Designing a minibinder for IscA

The target is the Fe-S cluster assembly iron-binding protein IscA from Acidimicrobiales.

Target sequence: MLQCTPAAAATLEAVRQQNDIPDGHGVRLFPAPAPEGEVGLGIDFAAEPQADDVVTEQHGTTLMVDGQINDQLDGLTLDVVPDPSQDGNGAPQLVLRSPEG

Starting binder: SSEAFKEMAKRANEKAKELRKELEKELGEPVELIFYIIFEDPKGEPYAVLFNFRYKGRPAVVKFYP

The predicted pose of the binder on its target:
């Protein structure tokens, strides 16, 4: 399943609050149309999961992964950018890491 | 690598400014970058970026930056 570090969970919670997204919203990952007819990855805050979502709670953050893409995200980790250049005026920087082999 | 990741983050910041400008022009509405995600392959090399923008309280635009 998709994993999320404590730092990433804290960052996403800060983003939720900064954007006035209601308490109880989790983070949903879903297949989204990409240019040239490919399937990309979408991510957004959501109040509740869809019927086929794989739901986990990690470090206080609810992750809702669409069942169609859950296998593709298996073993990946959502983390925080190691050296963000933000000074508080820019958007948070996240990374989706593959497991170290 | 750490250096490749830092370079991708720098390019992502620059690209986000360009994309925001283009989206605001096309949509006629203010657009905010909420966050972006850098994708790393199993060797740890960054290969794509997903930008999460928002306008009128709705999520917008998923882009990959090779």

All structures and outcomes here are computed predictions of the interface, and none has been tested by experiment.

1. With the starting binder as the baseline, what do the swaps I37Y, E40Q and L50G do? The modelled interface deteriorates, and no reliable binding arrangement emerges. In the baseline's first strand, I37 lies against target I43, L78, L94, V95 and L96, and E40 forms a salt bridge with R97. L50, in the second strand, meets target L41. A bulky polar ring, a lost charge or a missing side chain could each be responsible.

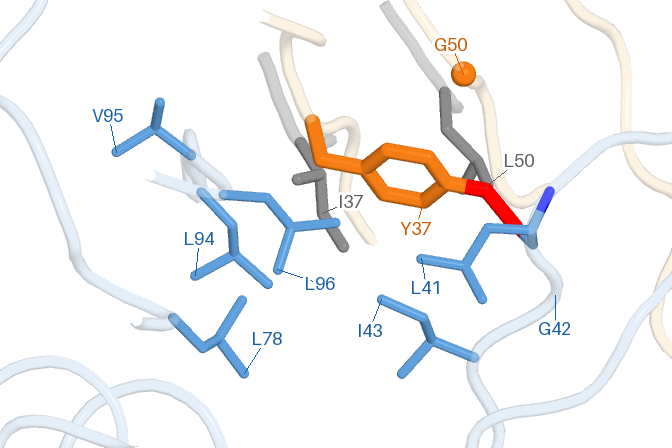
I37Y and L50G near target L41, I43, L78 and L94 to L96, with old side chains gray, new ones orange and target residues blue. Only one of the repeated predictions is pictured each time, with dashes for its possible hydrogen bonds; some don't hold up in repeat predictions, and the text doesn't count them.

2. How does the starting binder fare with K6L, E32V and E40D? The calculation strongly disfavors them and cannot place the binder with confidence. Binder K6 had no lasting target contact, and E32 only grazed target N19. E40 had the salt bridge, plus backbone hydrogen bonding to target L96. Aspartate keeps the charge but may be too short, although its effect is not isolated.

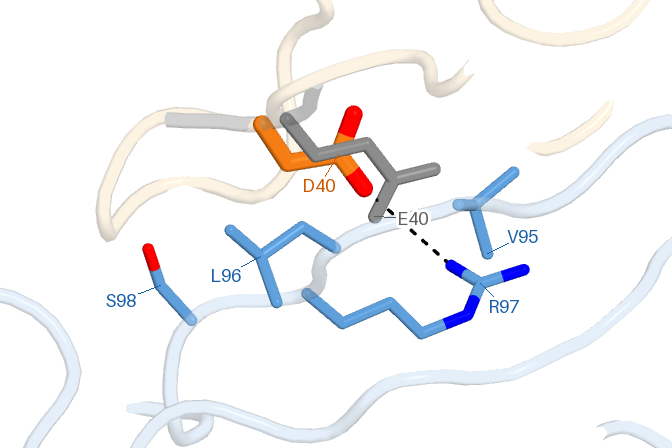
E40D beside target V95, L96, R97 and S98.

3. What follows from K6E, R54N and F64I? The modelled interaction gets weaker, leaving the binder's position uncertain. Of the original residues, only R54 in the second strand held the target steadily, through a salt bridge to D44. Neutral asparagine cannot replace that charge pairing, but the other swaps may also contribute.

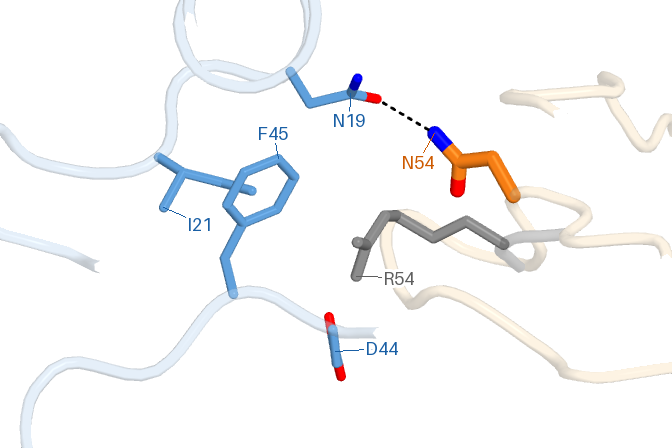
R54N near target N19, I21, D44 and F45.

4. And K6L alone? It is disfavored by the calculation, again without a dependable bound structure. K6 sits in the binder's helix and has no steady target partner, so contacts do not explain the result. They also leave open how much of design 2's decline came from this swap.

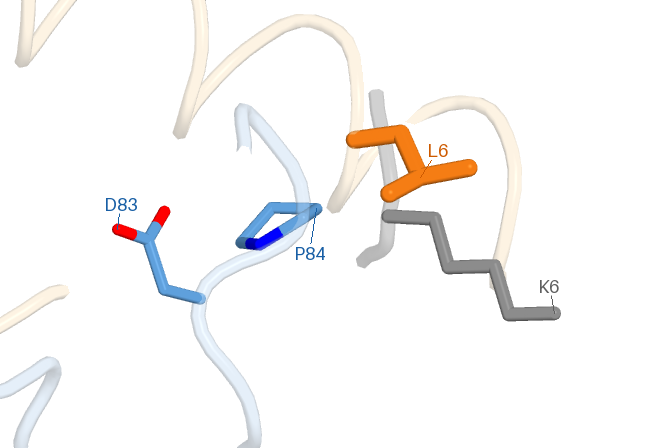
K6L near target D83 and P84.

5. Does V62K, in the binder's third strand, make a difference? The modelled interface is essentially unchanged. Neither valine nor lysine keeps in touch with the target, which may be why a charge is tolerated. The swap is not carried forward.

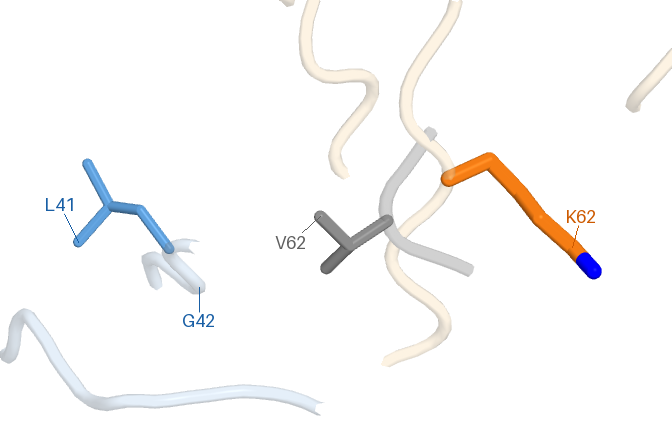
V62K with target L41 and G42.

6. What happens with N13L, E40Q and N52F? The modelled interface deteriorates sharply, and the binder finds no convincing placement. Its N13 only brushed target Q93, but N52 hydrogen-bonded to the backbone of target I43, which a phenylalanine side chain cannot do. E40Q also removes the charge facing target R97. Either loss could matter.

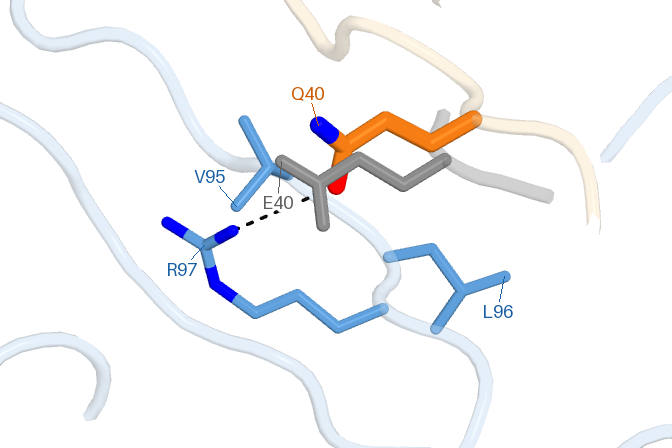
E40Q beside target V95, L96 and R97.

7. What is the effect of F64K by itself? The modelled interface improves, and this design becomes the baseline. Neither residue at this third-strand position contacts the target steadily, so the effect appears indirect. Elsewhere, binder I34 gains contact with target V15, and F35 with L12 and F45, while binder P59 eases off target D44. The added hydrophobic packing may account for the gain.

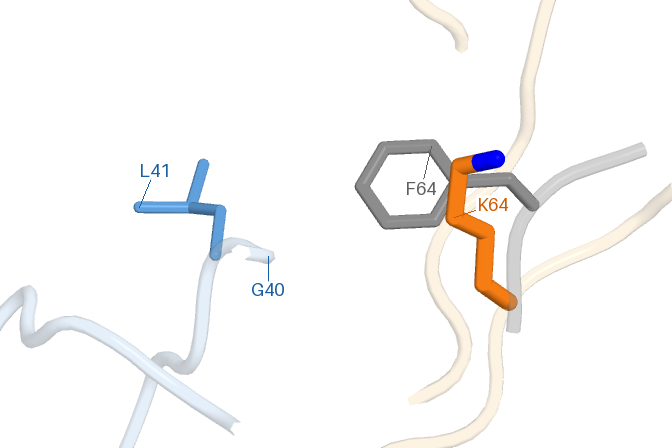
F64K with target G40 and L41.

8. How does the new baseline respond to L33I, E40M and P59F? The modelled interaction gets much weaker, with no trustworthy arrangement of the complex. Binder L33 had rested on target A91, and P59 had scarcely reached D44. Methionine cannot reproduce E40's salt bridge to target R97. Every design replacing E40 has lost ground, though always with other swaps present.

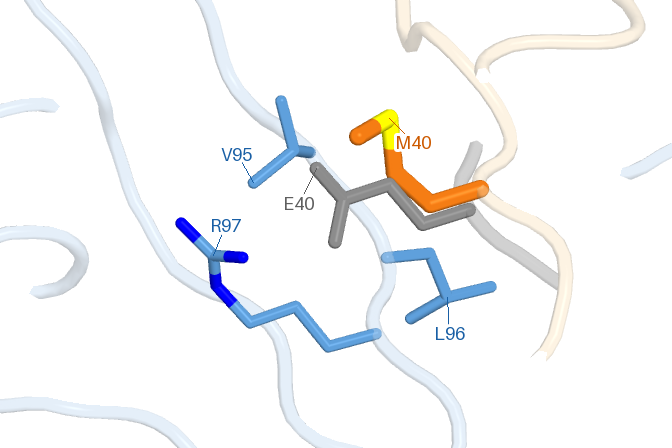
E40M beside target V95, L96 and R97.

9. What does K6N do to the baseline? The calculation disfavors it. Asparagine only skims target P84, while contacts disappear between binder I34 and target V15, F35 and F45, and A60 and D44. Lysine may help indirectly, perhaps by supporting the helix or by complementing nearby target D83 from a distance.

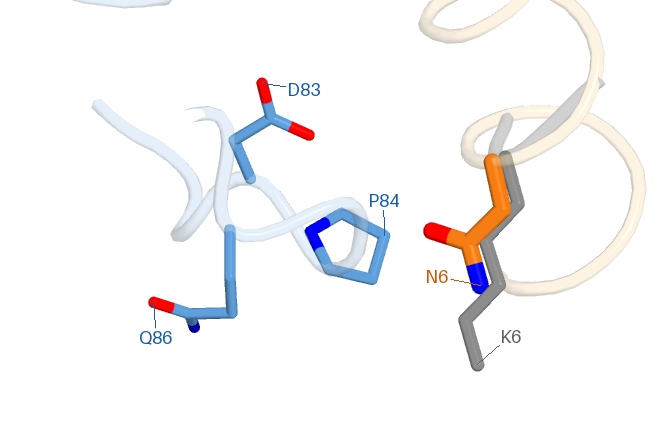
K6N near target D83, P84 and Q86.

10. How do F5L, I34L and Y36S fare together? The modelled interaction gets stronger, and all three enter the baseline. Binder L5 keeps target V81 but lets go of V95, while L34 keeps V15 and trades N19 for F45. S36 preserves the backbone hydrogen bonds to target P92 and L94 but gives up tyrosine's contacts with Q93. That glutamine now hydrogen-bonds to the backbone of binder A9 and to N13, while F35 loses target L94. The small serine may make room for the helix to engage Q93, though no swap can be credited alone.

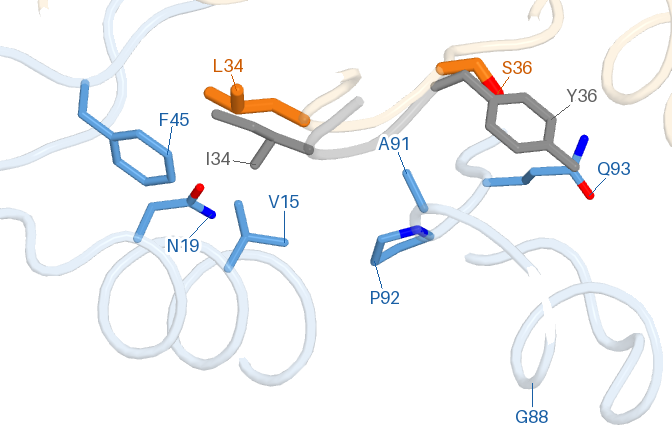
Y36S and I34L near target V15, N19, F45, P92 and Q93.

11. What comes of A9N in the binder's helix? The modelled interface deteriorates. Alanine hydrogen-bonded to target Q93 through its backbone, and asparagine also bonds to Q93, so no partner is gained. The contacts say little more, but asparagine is larger and less suited to helices, which may be the cost.

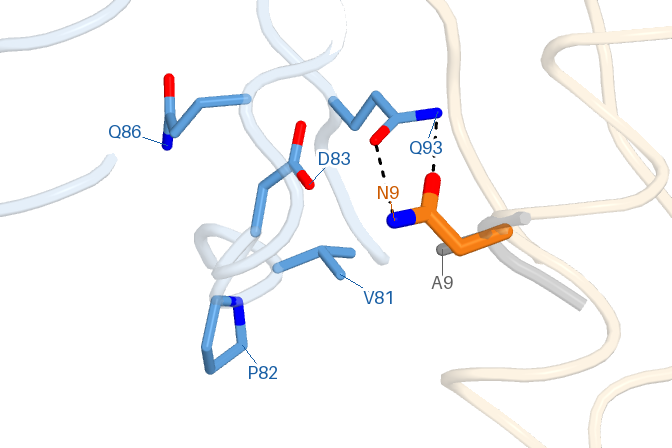
A9N near target V81, P82, D83, Q86 and Q93.

12. What about L33F, L50F and R54G? This design is disfavored by the calculation. Binder F33 keeps target A91 and adds N89, while F50 meets G40 instead of L41. Glycine removes the hydrogen bond that R54 makes in this baseline to the backbone of target N19. Binder I37 also shifts from target V95 to L96, and N13 and I38 gain contacts. The additions apparently do not offset the losses.

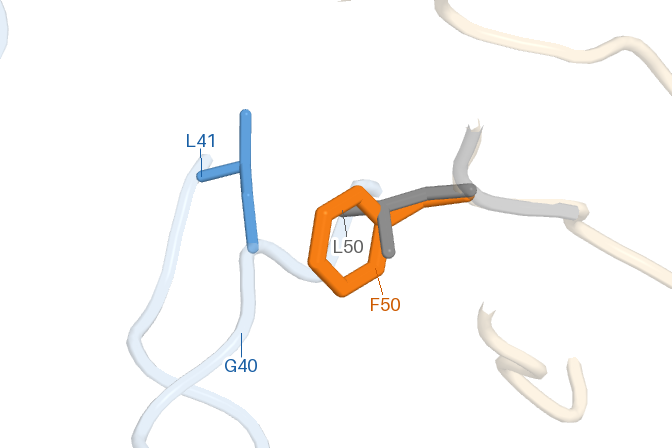
L50F beside target G40 and L41.

13. Where do K6T, A9T and S36K lead? The modelled interaction gets weaker. Binder T6 grazes target P84, and T9 contacts D83, P84 and Q93. K36 keeps its backbone bonds, leans on target Q93 and forms a salt bridge with D83. However, binder N13 switches from target Q93 to D83, and I37 loses L94 and V95 while gaining L96. Larger side chains around Q93 may disturb the fit, although replacing K6 was already costly on its own.

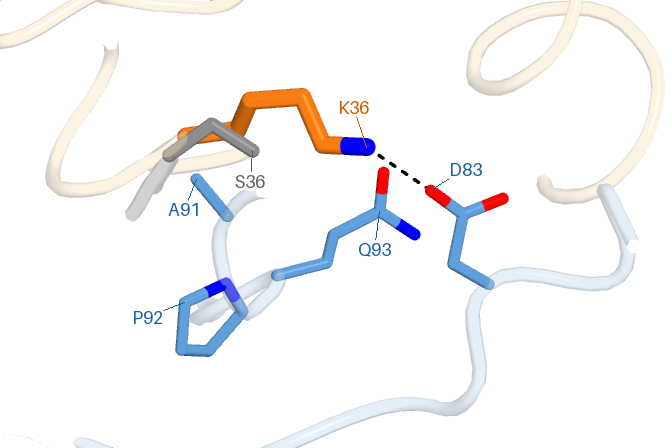
S36K near target D83, A91, P92 and Q93.

14. Does reversing a charge with D41R matter? The calculation shows no clear preference, so the baseline stays. At the end of the binder's first strand, either residue makes only glancing contact with target S98, suggesting that charge matters little here. A new backbone hydrogen bond between binder P42 and target G101 brings no evident benefit.

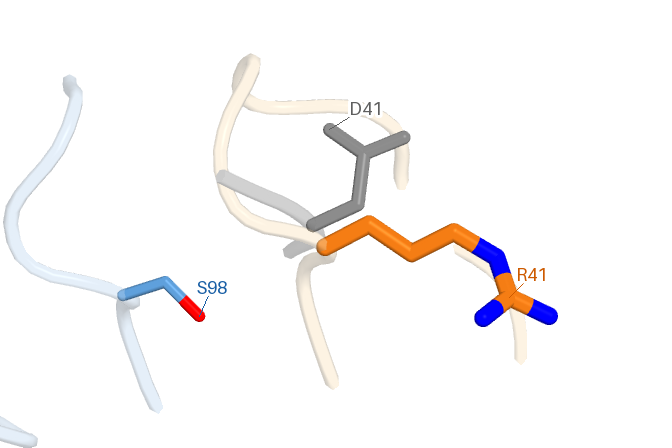
D41R beside target S98.

15. What results from L34Y, I38V and R54E? The modelled interface deteriorates. Binder Y34 keeps target F45 but exchanges V15 for N19. V38 retains the backbone bonds to target L94 and L96 and picks up V95, which binder I37 leaves for L96. E54 loses arginine's hydrogen bond to target N19 and puts a negative charge near D44. Repulsion there, or the loss of V15, could outweigh the new contacts.

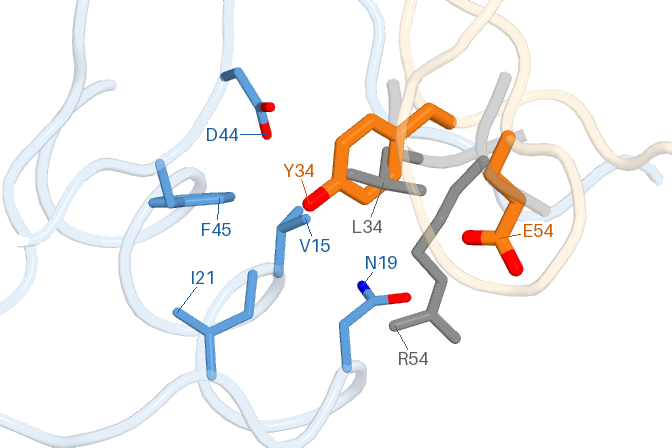
L34Y and R54E near target V15, N19, I21, D44 and F45.

16. How does L5A compare with the baseline? The calculation disfavors the swap. Leucine reached from the binder's helix to target V81, which alanine can hardly touch. Binder K6 gains target P82 and I38 gains V95, evidently without compensating. Position 5 seems to need a sizeable hydrophobic side chain.

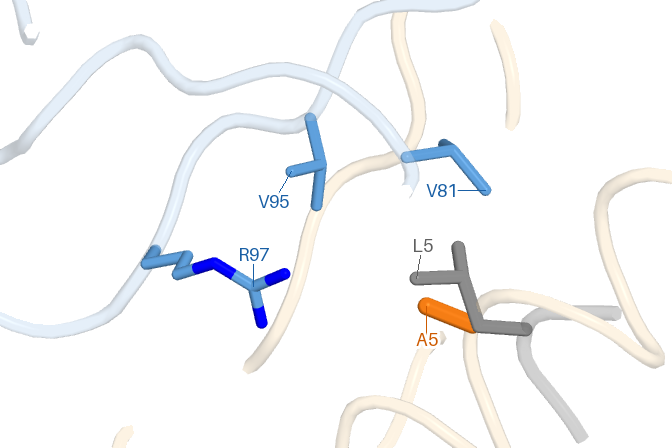
L5A near target V81, V95 and R97.

17. What do E32K, P59A and K63N bring? The modelled interface improves, making this design the baseline. Binder K32 hydrogen-bonds to target N19, where glutamate had no lasting contact. In the third strand, A59 only brushes target D44, as proline did, and position 63 remains without a steady partner. Binder R54 regains its salt bridge with target D44, while L50 loses L41. The polar gains are a plausible cause, but the swaps are not tested separately.

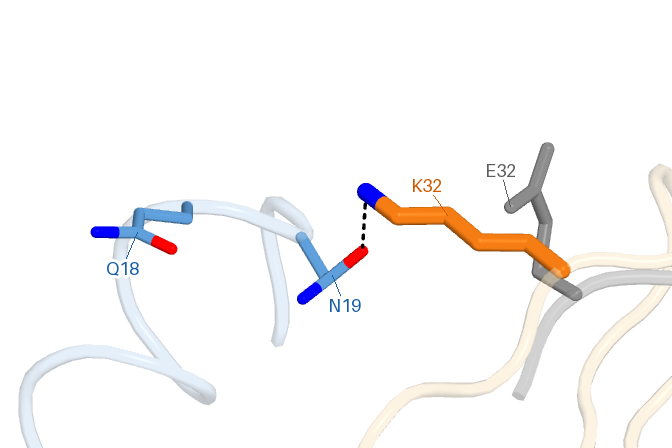
E32K beside target Q18 and N19.

18. How does this baseline take L33P, L34Y and S36R? The modelled interaction gets weaker. Binder Y34 extends beyond target V15 and N19 to I21, D44 and F45, hydrogen-bonding to D44, but N52 loses its own bond to D44. P33 largely withdraws from target A91. R36 presses on target Q93 and keeps backbone bonding to L94 but not P92. Proline and the long arginine may disrupt this end of the strand pairing.

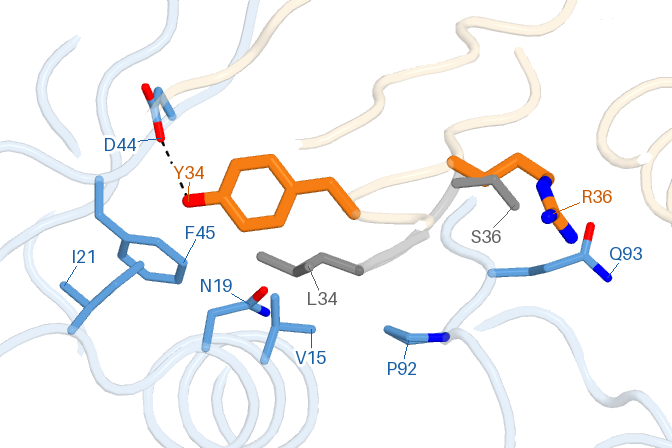
L34Y and S36R near target V15, N19, D44, F45, P92 and Q93.

19. What is the outcome of L34F, F35M and F39D? The calculation strongly disfavors the combination. Binder F34 adds target I21, D44 and F45, while M35 keeps L12 and I43 but trades F45 for V15. D39 loses phenylalanine's contact with target L41 and hardly reaches L96. Binder I37 also loses target L78 and V95, and E40 no longer lies against R97. A charge on this hydrophobic patch is a likely culprit, though it is not isolated.

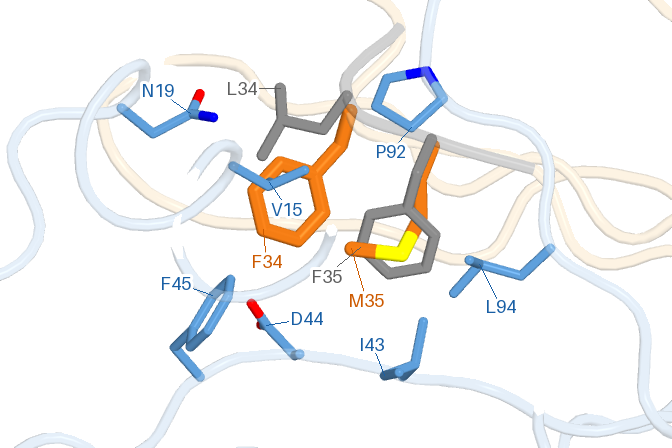
L34F and F35M near target V15, N19, I43, F45 and L94.

The best overall is design 17, which carries F5L, E32K, I34L, Y36S, P59A, K63N and F64K. Its interface is confidently modelled and predicted to be far better than the starting one.

Final binder: SSEALKEMAKRANEKAKELRKELEKELGEPVKLLFSIIFEDPKGEPYAVLFNFRYKGRAAVVNKYP

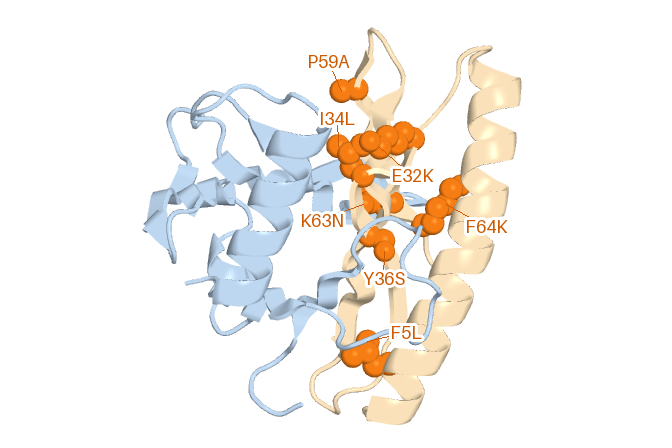
The final complex, with the target pale blue, the binder pale orange and side chains that differ from the start as orange spheres.

The predictions favor a binder whose first strand pairs with the target backbone, from binder positions 36, 38 and 40 to target P92, L94 and L96. Hydrophobic side chains fill in alongside: binder F35 against target L12, I43 and F45, I37 against I43, L78, L94 and V95, and F39 against L41 and L96. Leucines suit binder position 5 by target V81, 33 by A91, 34 by V15 and 50 by G42 and I43.

Around this core, the favored design has complementary polar groups. Binder E40 pairs with target R97, R54 with D44, K32 with N19, and N52 with D44 and the I43 backbone. Small residues at binder positions 9 and 36 accompany hydrogen bonds from the helix to target Q93. Lysine is favored at binder positions 6 and 64, despite making no steady target contact.

Single swaps argue against L5A, A9N and replacing K6 with leucine or asparagine. Combined swaps suggest, less firmly, avoiding replacements for E40 or R54, aromatic rings at 34, long basic side chains at 36, proline at 33 and a charge at 39. The calculation does not reliably reward extra contacts when they come at the expense of the strand pairing or its hydrophobic packing.